# Mutating a minibinder against ribosomal protein bS16

The target is small ribosomal subunit protein bS16 from Thermodesulfovibrio yellowstonii: MVRIRLMRLGAKKKPFYRVVVADAKARRNGPFIEIIGTYNPKTDPPEVNLNMERVNYWIDKGAQPSDTVKKLIERVSA

The starting design, a 77-residue minibinder, is the first running best: MTLKEFAEKLLKAIPESELTKDNLRRALEIALNEGVIDEMSRDVLREQFDQAADDLGNGPLSEKDVDDIFASFIENQ

Predicted complex (target, then binder):
Amino acid sequence: MVRIRLMRLGAKKKPFYRVVVADAKARRNGPFIEIIGTYNPKTDPPEVNLNMERVNYWIDKGAQPSDTVKKLIERVSA
Amino acid sequence: MTLKEFAEKLLKAIPESELTKDNLRRALEIALNEGVIDEMSRDVLREQFDQAADDLGNGPLSEKDVDDIFASFIENQ
Repeated sequence: MVRIRLMRLGAKKKPFYRVVVADAKARRNGPFIEIIGTYNPKTDPPEVNLNMERVNYWIDKGAQPSDTVKKLIERVSA
Repeated sequence: MTLKEFAEKLLKAIPESELTKDNLRRALEIALNEGVIDEMSRDVLREQFDQAADDLGNGPLSEKDVDDIFASFIENQ
């Protein structure tokens, strides 16, 4: 099963997240299939970048977005 | 109360053996209800705690794991 989820980048002084497609069994900091976006919660407004063509492709393939990713998709589509 | 102060209280109140997925989820709901974090922050933190617990076979997280996950939101400057 494939999921779309947030992956935390780097050291704690730069909280930045990648939106990644990964196997459900992969560890939270483990390998991923594709990076399809980024999320920076520290900006005002929070910065969200999503490659919607890749998001839609993977959802059509049955990938399961996390609750957080679903909200990020809604923000970009709003 | 800041998220740092909340996290410090949480780690003092909950034994390390009880830093479970469910307890961390409850703690995040308390933080949300008290206005310490907003809904998006609650969702991101919950996802990170859930992922960490899953990596451990749904065993409890260490204090270091919890501190590291909170630190992504206690970012200075």

The target's site combines hydrophobic residues (Leu6, Tyr17, Tyr39), small polar ones (Ser66, Thr68) and positive charges (Arg8, Arg27, Arg28, Lys71). The binder meets it with helices 3 and 4. All structures and binding effects here are computed, not measured.

## Met40Glu

How does Met40Glu compare with the running best in affinity?

Result: It is predicted to fall far short. Binder Met40, in helix 3, rests against target Tyr39, Lys71, Leu72 and Arg75, whereas the mutant finds no reliable binding position. A carboxylate probably suits this partly greasy patch poorly, despite the positive charges nearby.

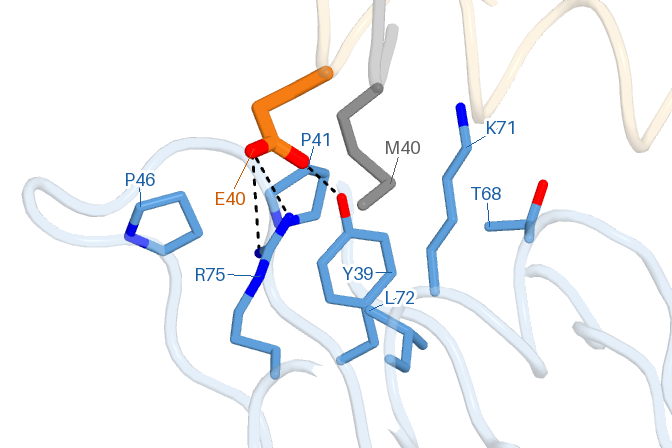
Met40Glu, with the old side chain gray, the new one orange, and target residues including Tyr39, Lys71 and Leu72 blue. Dashes in these pictures mark polar contacts in a single prediction; a bond that most other predictions lack is treated as absent in the text.

## Arg42Lys/Asp55Glu/Glu75Asp

Does Arg42Lys/Asp55Glu/Glu75Asp show enhanced affinity over the running best?

Result: No, predicted affinity is comparable, so the starting design stays. As the binder shifts, its Lys42 avoids the like-charge encounter Arg42 has with target Lys71, and its Glu55 adds a salt bridge to target Arg28. Binder loop position 75, previously free, now pairs with target Arg8 and touches Lys12 and Lys13. Extra contacts need not improve a design.

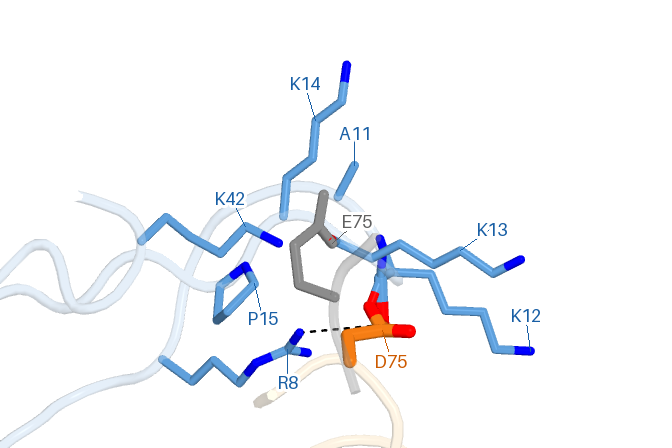
Glu75Asp, with target residues including Arg8, Lys12 and Lys13.

## Met40Ile/Val44Ala/Asp65Glu

Would Met40Ile/Val44Ala/Asp65Glu make the binder better?

Result: Probably not; it looks unchanged and is set aside. Binder Ile40 keeps target Tyr39 and Lys71 but loses Leu72 and Arg75. Binder Ala44 trades valine's packing against target Leu6, Tyr17 and Tyr39 for a backbone hydrogen bond to Thr68. In helix 4, binder Glu65 gains a salt bridge to target Arg28. Gains and losses may cancel.

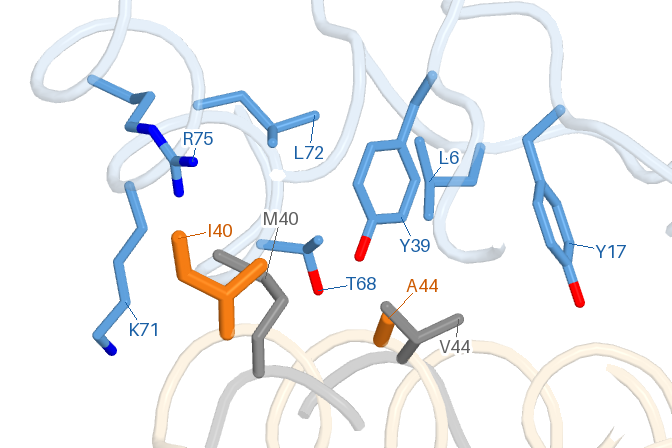
Met40Ile and Val44Ala, with target residues including Leu6, Tyr17, Tyr39 and Lys71.

## Asp65Glu/Ser72Val/Phe73His

How does Asp65Glu/Ser72Val/Phe73His compare with the running best?

Result: It is predicted to outperform it, and all three helix 4 mutations carry forward. Binder Ser72 touches only target Arg8, while valine also reaches Pro15, Phe16, Tyr17 and Pro41, a plausible home for a nonpolar side chain. Binder His73 keeps phenylalanine's contact with target Tyr17, adds a hydrogen bond to it and touches Pro41. Binder Glu65 again pairs with target Arg28. The individual contributions cannot be separated.

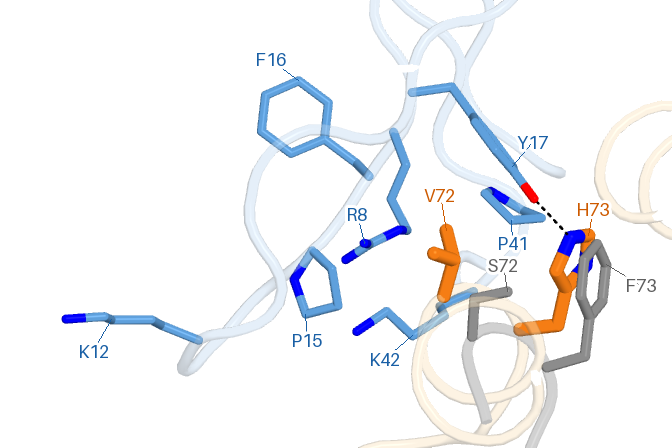
Ser72Val and Phe73His, with target residues including Pro15, Phe16, Tyr17 and Pro41.

## Val44Ala

Does Val44Ala enhance affinity over the running best?

Result: Yes, predicted affinity rises slightly, and the mutation is kept. Binder Val44 lies against target Leu6, Tyr17 and Thr68. Alanine retains Tyr17 and hydrogen-bonds to Thr68 through its backbone, while binder Glu39 gains a salt bridge to target Lys71. The smaller side chain may let helix 3 settle more comfortably.

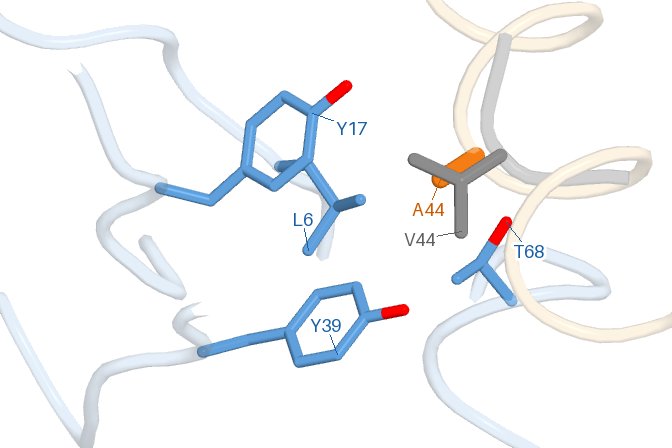
Val44Ala, with target Leu6, Tyr17, Tyr39 and Thr68.

## Asp38Ser/Met40Ile

Would Asp38Ser/Met40Ile make the binder better?

Result: Probably, yes; the predicted gain makes it the running best. Binder loop position 38 has no lasting target contact before or after. Binder Ile40 holds target Tyr39 and Lys71 but gives up methionine's reach to Leu72 and Arg75, and binder Glu39 loses its salt bridge. These contacts do not explain the gain, and neither mutation can be credited alone.

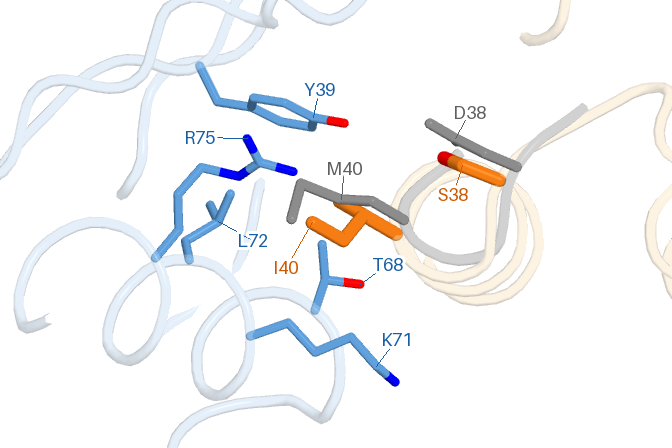
Met40Ile and Asp38Ser, with target residues including Tyr39 and Lys71.

## Ile40Gln/Gln48Leu

How does Ile40Gln/Gln48Leu compare with the running best in affinity?

Result: It is predicted to fall far below it. In the running best, binder Ile40 meets target Tyr39 and Lys71, and binder Gln48 hydrogen-bonds to target Arg28 and the Leu6 backbone. The mutant cannot be placed reliably. Glutamine makes a hydrophobic contact polar, and leucine's side chain cannot hydrogen-bond; either could be responsible.

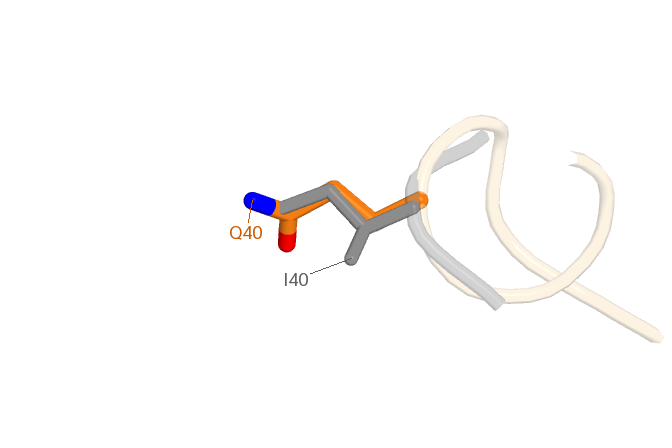
Ile40Gln, with the old binder overlaid on the new pose and no target residue close enough to draw.

## Ala7Ser/Glu18Gln

Does Ala7Ser/Glu18Gln show enhanced affinity over the running best?

Result: No, computed affinity is comparable, and neither mutation is kept. Binder positions 7 (helix 1) and 18 (a loop) make no persistent target contact in either form, which probably explains the indifference.

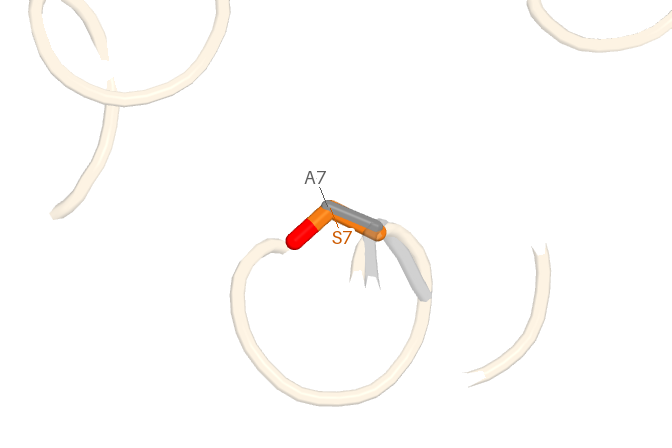
Ala7Ser, with no target residue near enough to draw.

## Glu63Lys

Would Glu63Lys improve the binder?

Result: Probably not; it looks unchanged, and Glu63 stays. This binder position in helix 4 does not engage the target with either charge, so the reversal appears to matter little.

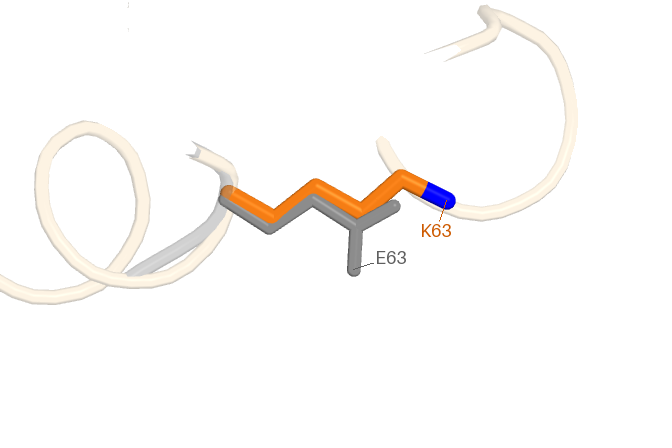
Glu63Lys, with no target residue within drawing range.

## Glu47Gln/Asp55Gln/Val72Tyr

How does Glu47Gln/Asp55Gln/Val72Tyr fare against the running best?

Result: It is predicted to do far worse. Beforehand, binder Glu47 hydrogen-bonds to target Ser66, Thr68 and the Leu6 backbone, binder Asp55 engages target Arg27 and Arg28, and binder Val72 sits against the patch around target Pro15. Afterwards, no convincing complex emerges. Removing two negative charges beside a basic target may hurt, as may tyrosine's bulk.

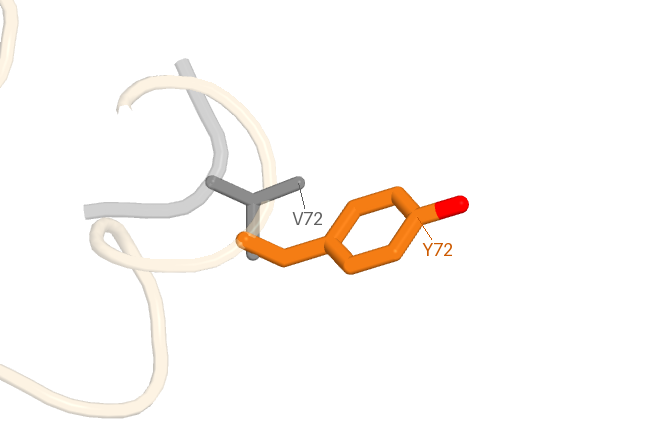
Val72Tyr, with the old binder superimposed on the new pose and no target residue close enough to show.

## Ser41Ala

Does Ser41Ala enhance affinity over the running best?

Result: No, predicted affinity is similar, so Ser41 stays. Either side chain at this helix 3 position only grazes target Tyr39, suggesting that the serine hydroxyl contributes little.

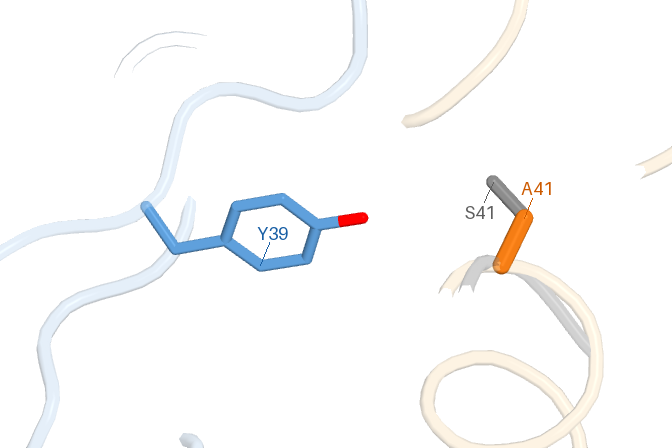
Ser41Ala, with target Tyr39.

## Asp43His/His73Tyr

Would Asp43His/His73Tyr make the binder better?

Result: Probably not; it looks far worse. Binder Asp43 forms a salt bridge with target Lys71, and binder His73 a hydrogen bond with target Tyr17, but the mutant has no dependable docking arrangement. Histidine removes the negative charge at 43, and tyrosine may be too long at 73. The blame cannot be divided.

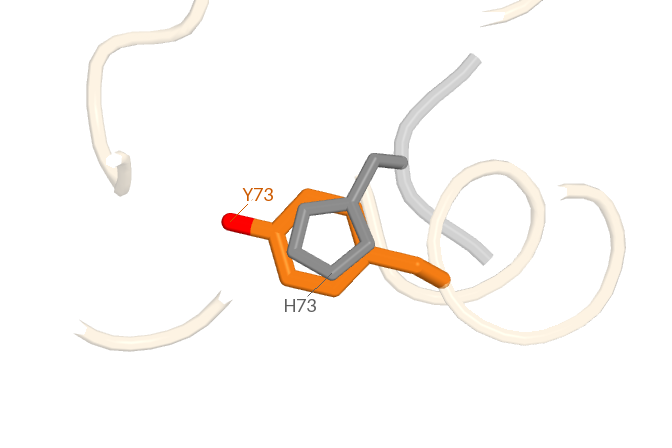
His73Tyr, with the old binder laid over the new pose and no target residue near enough to show.

## Asp43Asn/Asp68Gln

How does Asp43Asn/Asp68Gln compare with the running best in affinity?

Result: It is predicted to trail far behind, with its placement on the target uncertain. Asparagine keeps the shape of binder Asp43 but cannot form its salt bridge to target Lys71. Binder Asp68 only brushes target Arg8, making position 43 the likelier cause, although both mutations remove negative charge.

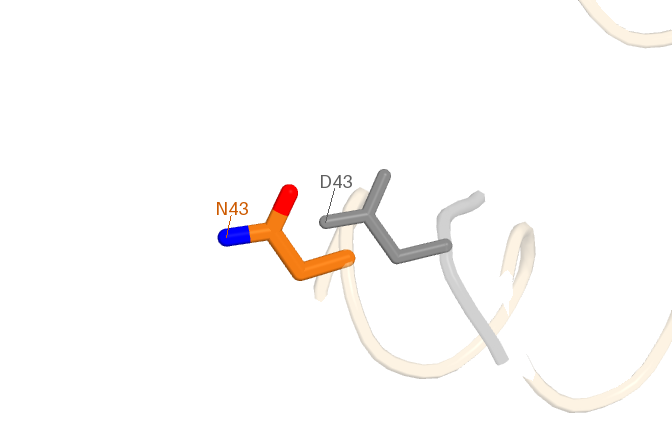
Asp43Asn, with the old binder overlaid on the new pose and no target residue within drawing range.

## Asp55Arg/His73Met

Does Asp55Arg/His73Met show enhanced affinity over the running best?

Result: No, predicted affinity is greatly diminished, and no trustworthy binding mode appears. Arginine brings a positive charge to where binder Asp55 meets target Arg27 and Arg28, inviting repulsion. Methionine lacks the polar ring that binder His73 presents to target Tyr17. Either change could account for the loss.

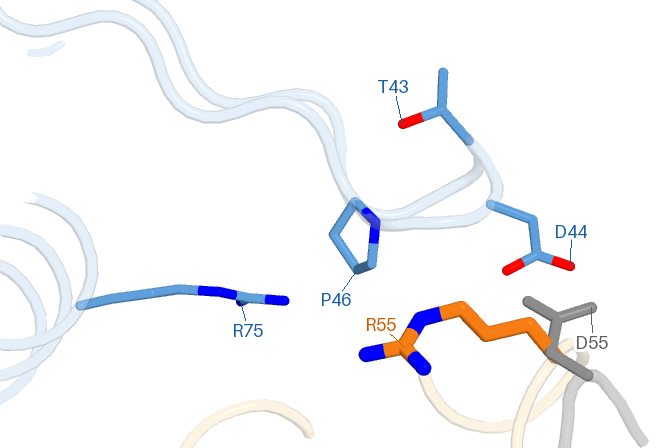
Asp55Arg, with the old binder overlaid on the new pose and target Thr43, Asp44, Pro46 and Arg75 drawn.

## What this target wants from a binder

The best design overall, predicted to be far better than the start, carries Asp38Ser/Met40Ile/Val44Ala/Asp65Glu/Ser72Val/Phe73His: MTLKEFAEKLLKAIPESELTKDNLRRALEIALNEGVISEISRDALREQFDQAADDLGNGPLSEKEVDDIFAVHIENQ

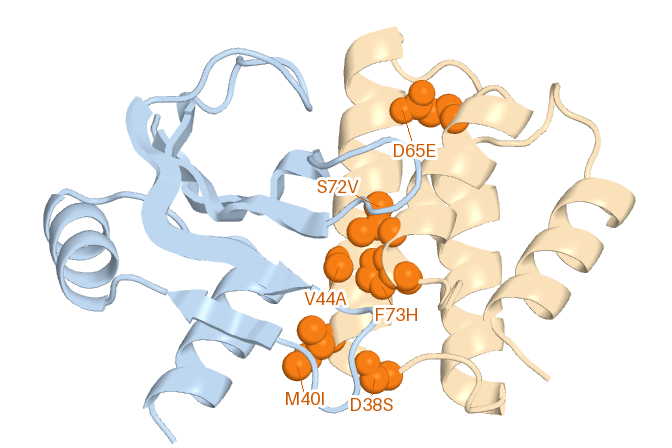
The final complex, with the target pale blue, the binder pale orange and the mutated side chains as orange spheres.

On binder helix 3, the predictions favor a hydrophobic residue at 40 against target Tyr39 and Lys71 and, slightly, alanine over valine at 44. They also favor keeping the binder's polar contacts: Asp43 with target Lys71, Glu47 with target Ser66 and Thr68, and Gln48 and Asp55 around target Arg28.

On binder helix 4, they favor a compact nonpolar residue at 72 near target Pro15 and Phe16, together with histidine at 73 for target Tyr17 and glutamate at 65 for target Arg28.

The predictions argue most directly against glutamate at binder position 40. Other warnings come from combined mutations and are less certain: avoid glutamine at 40, leucine at 48, tyrosine at 72, tyrosine or methionine at 73, and loss of negative charge at 43, 47 or 55.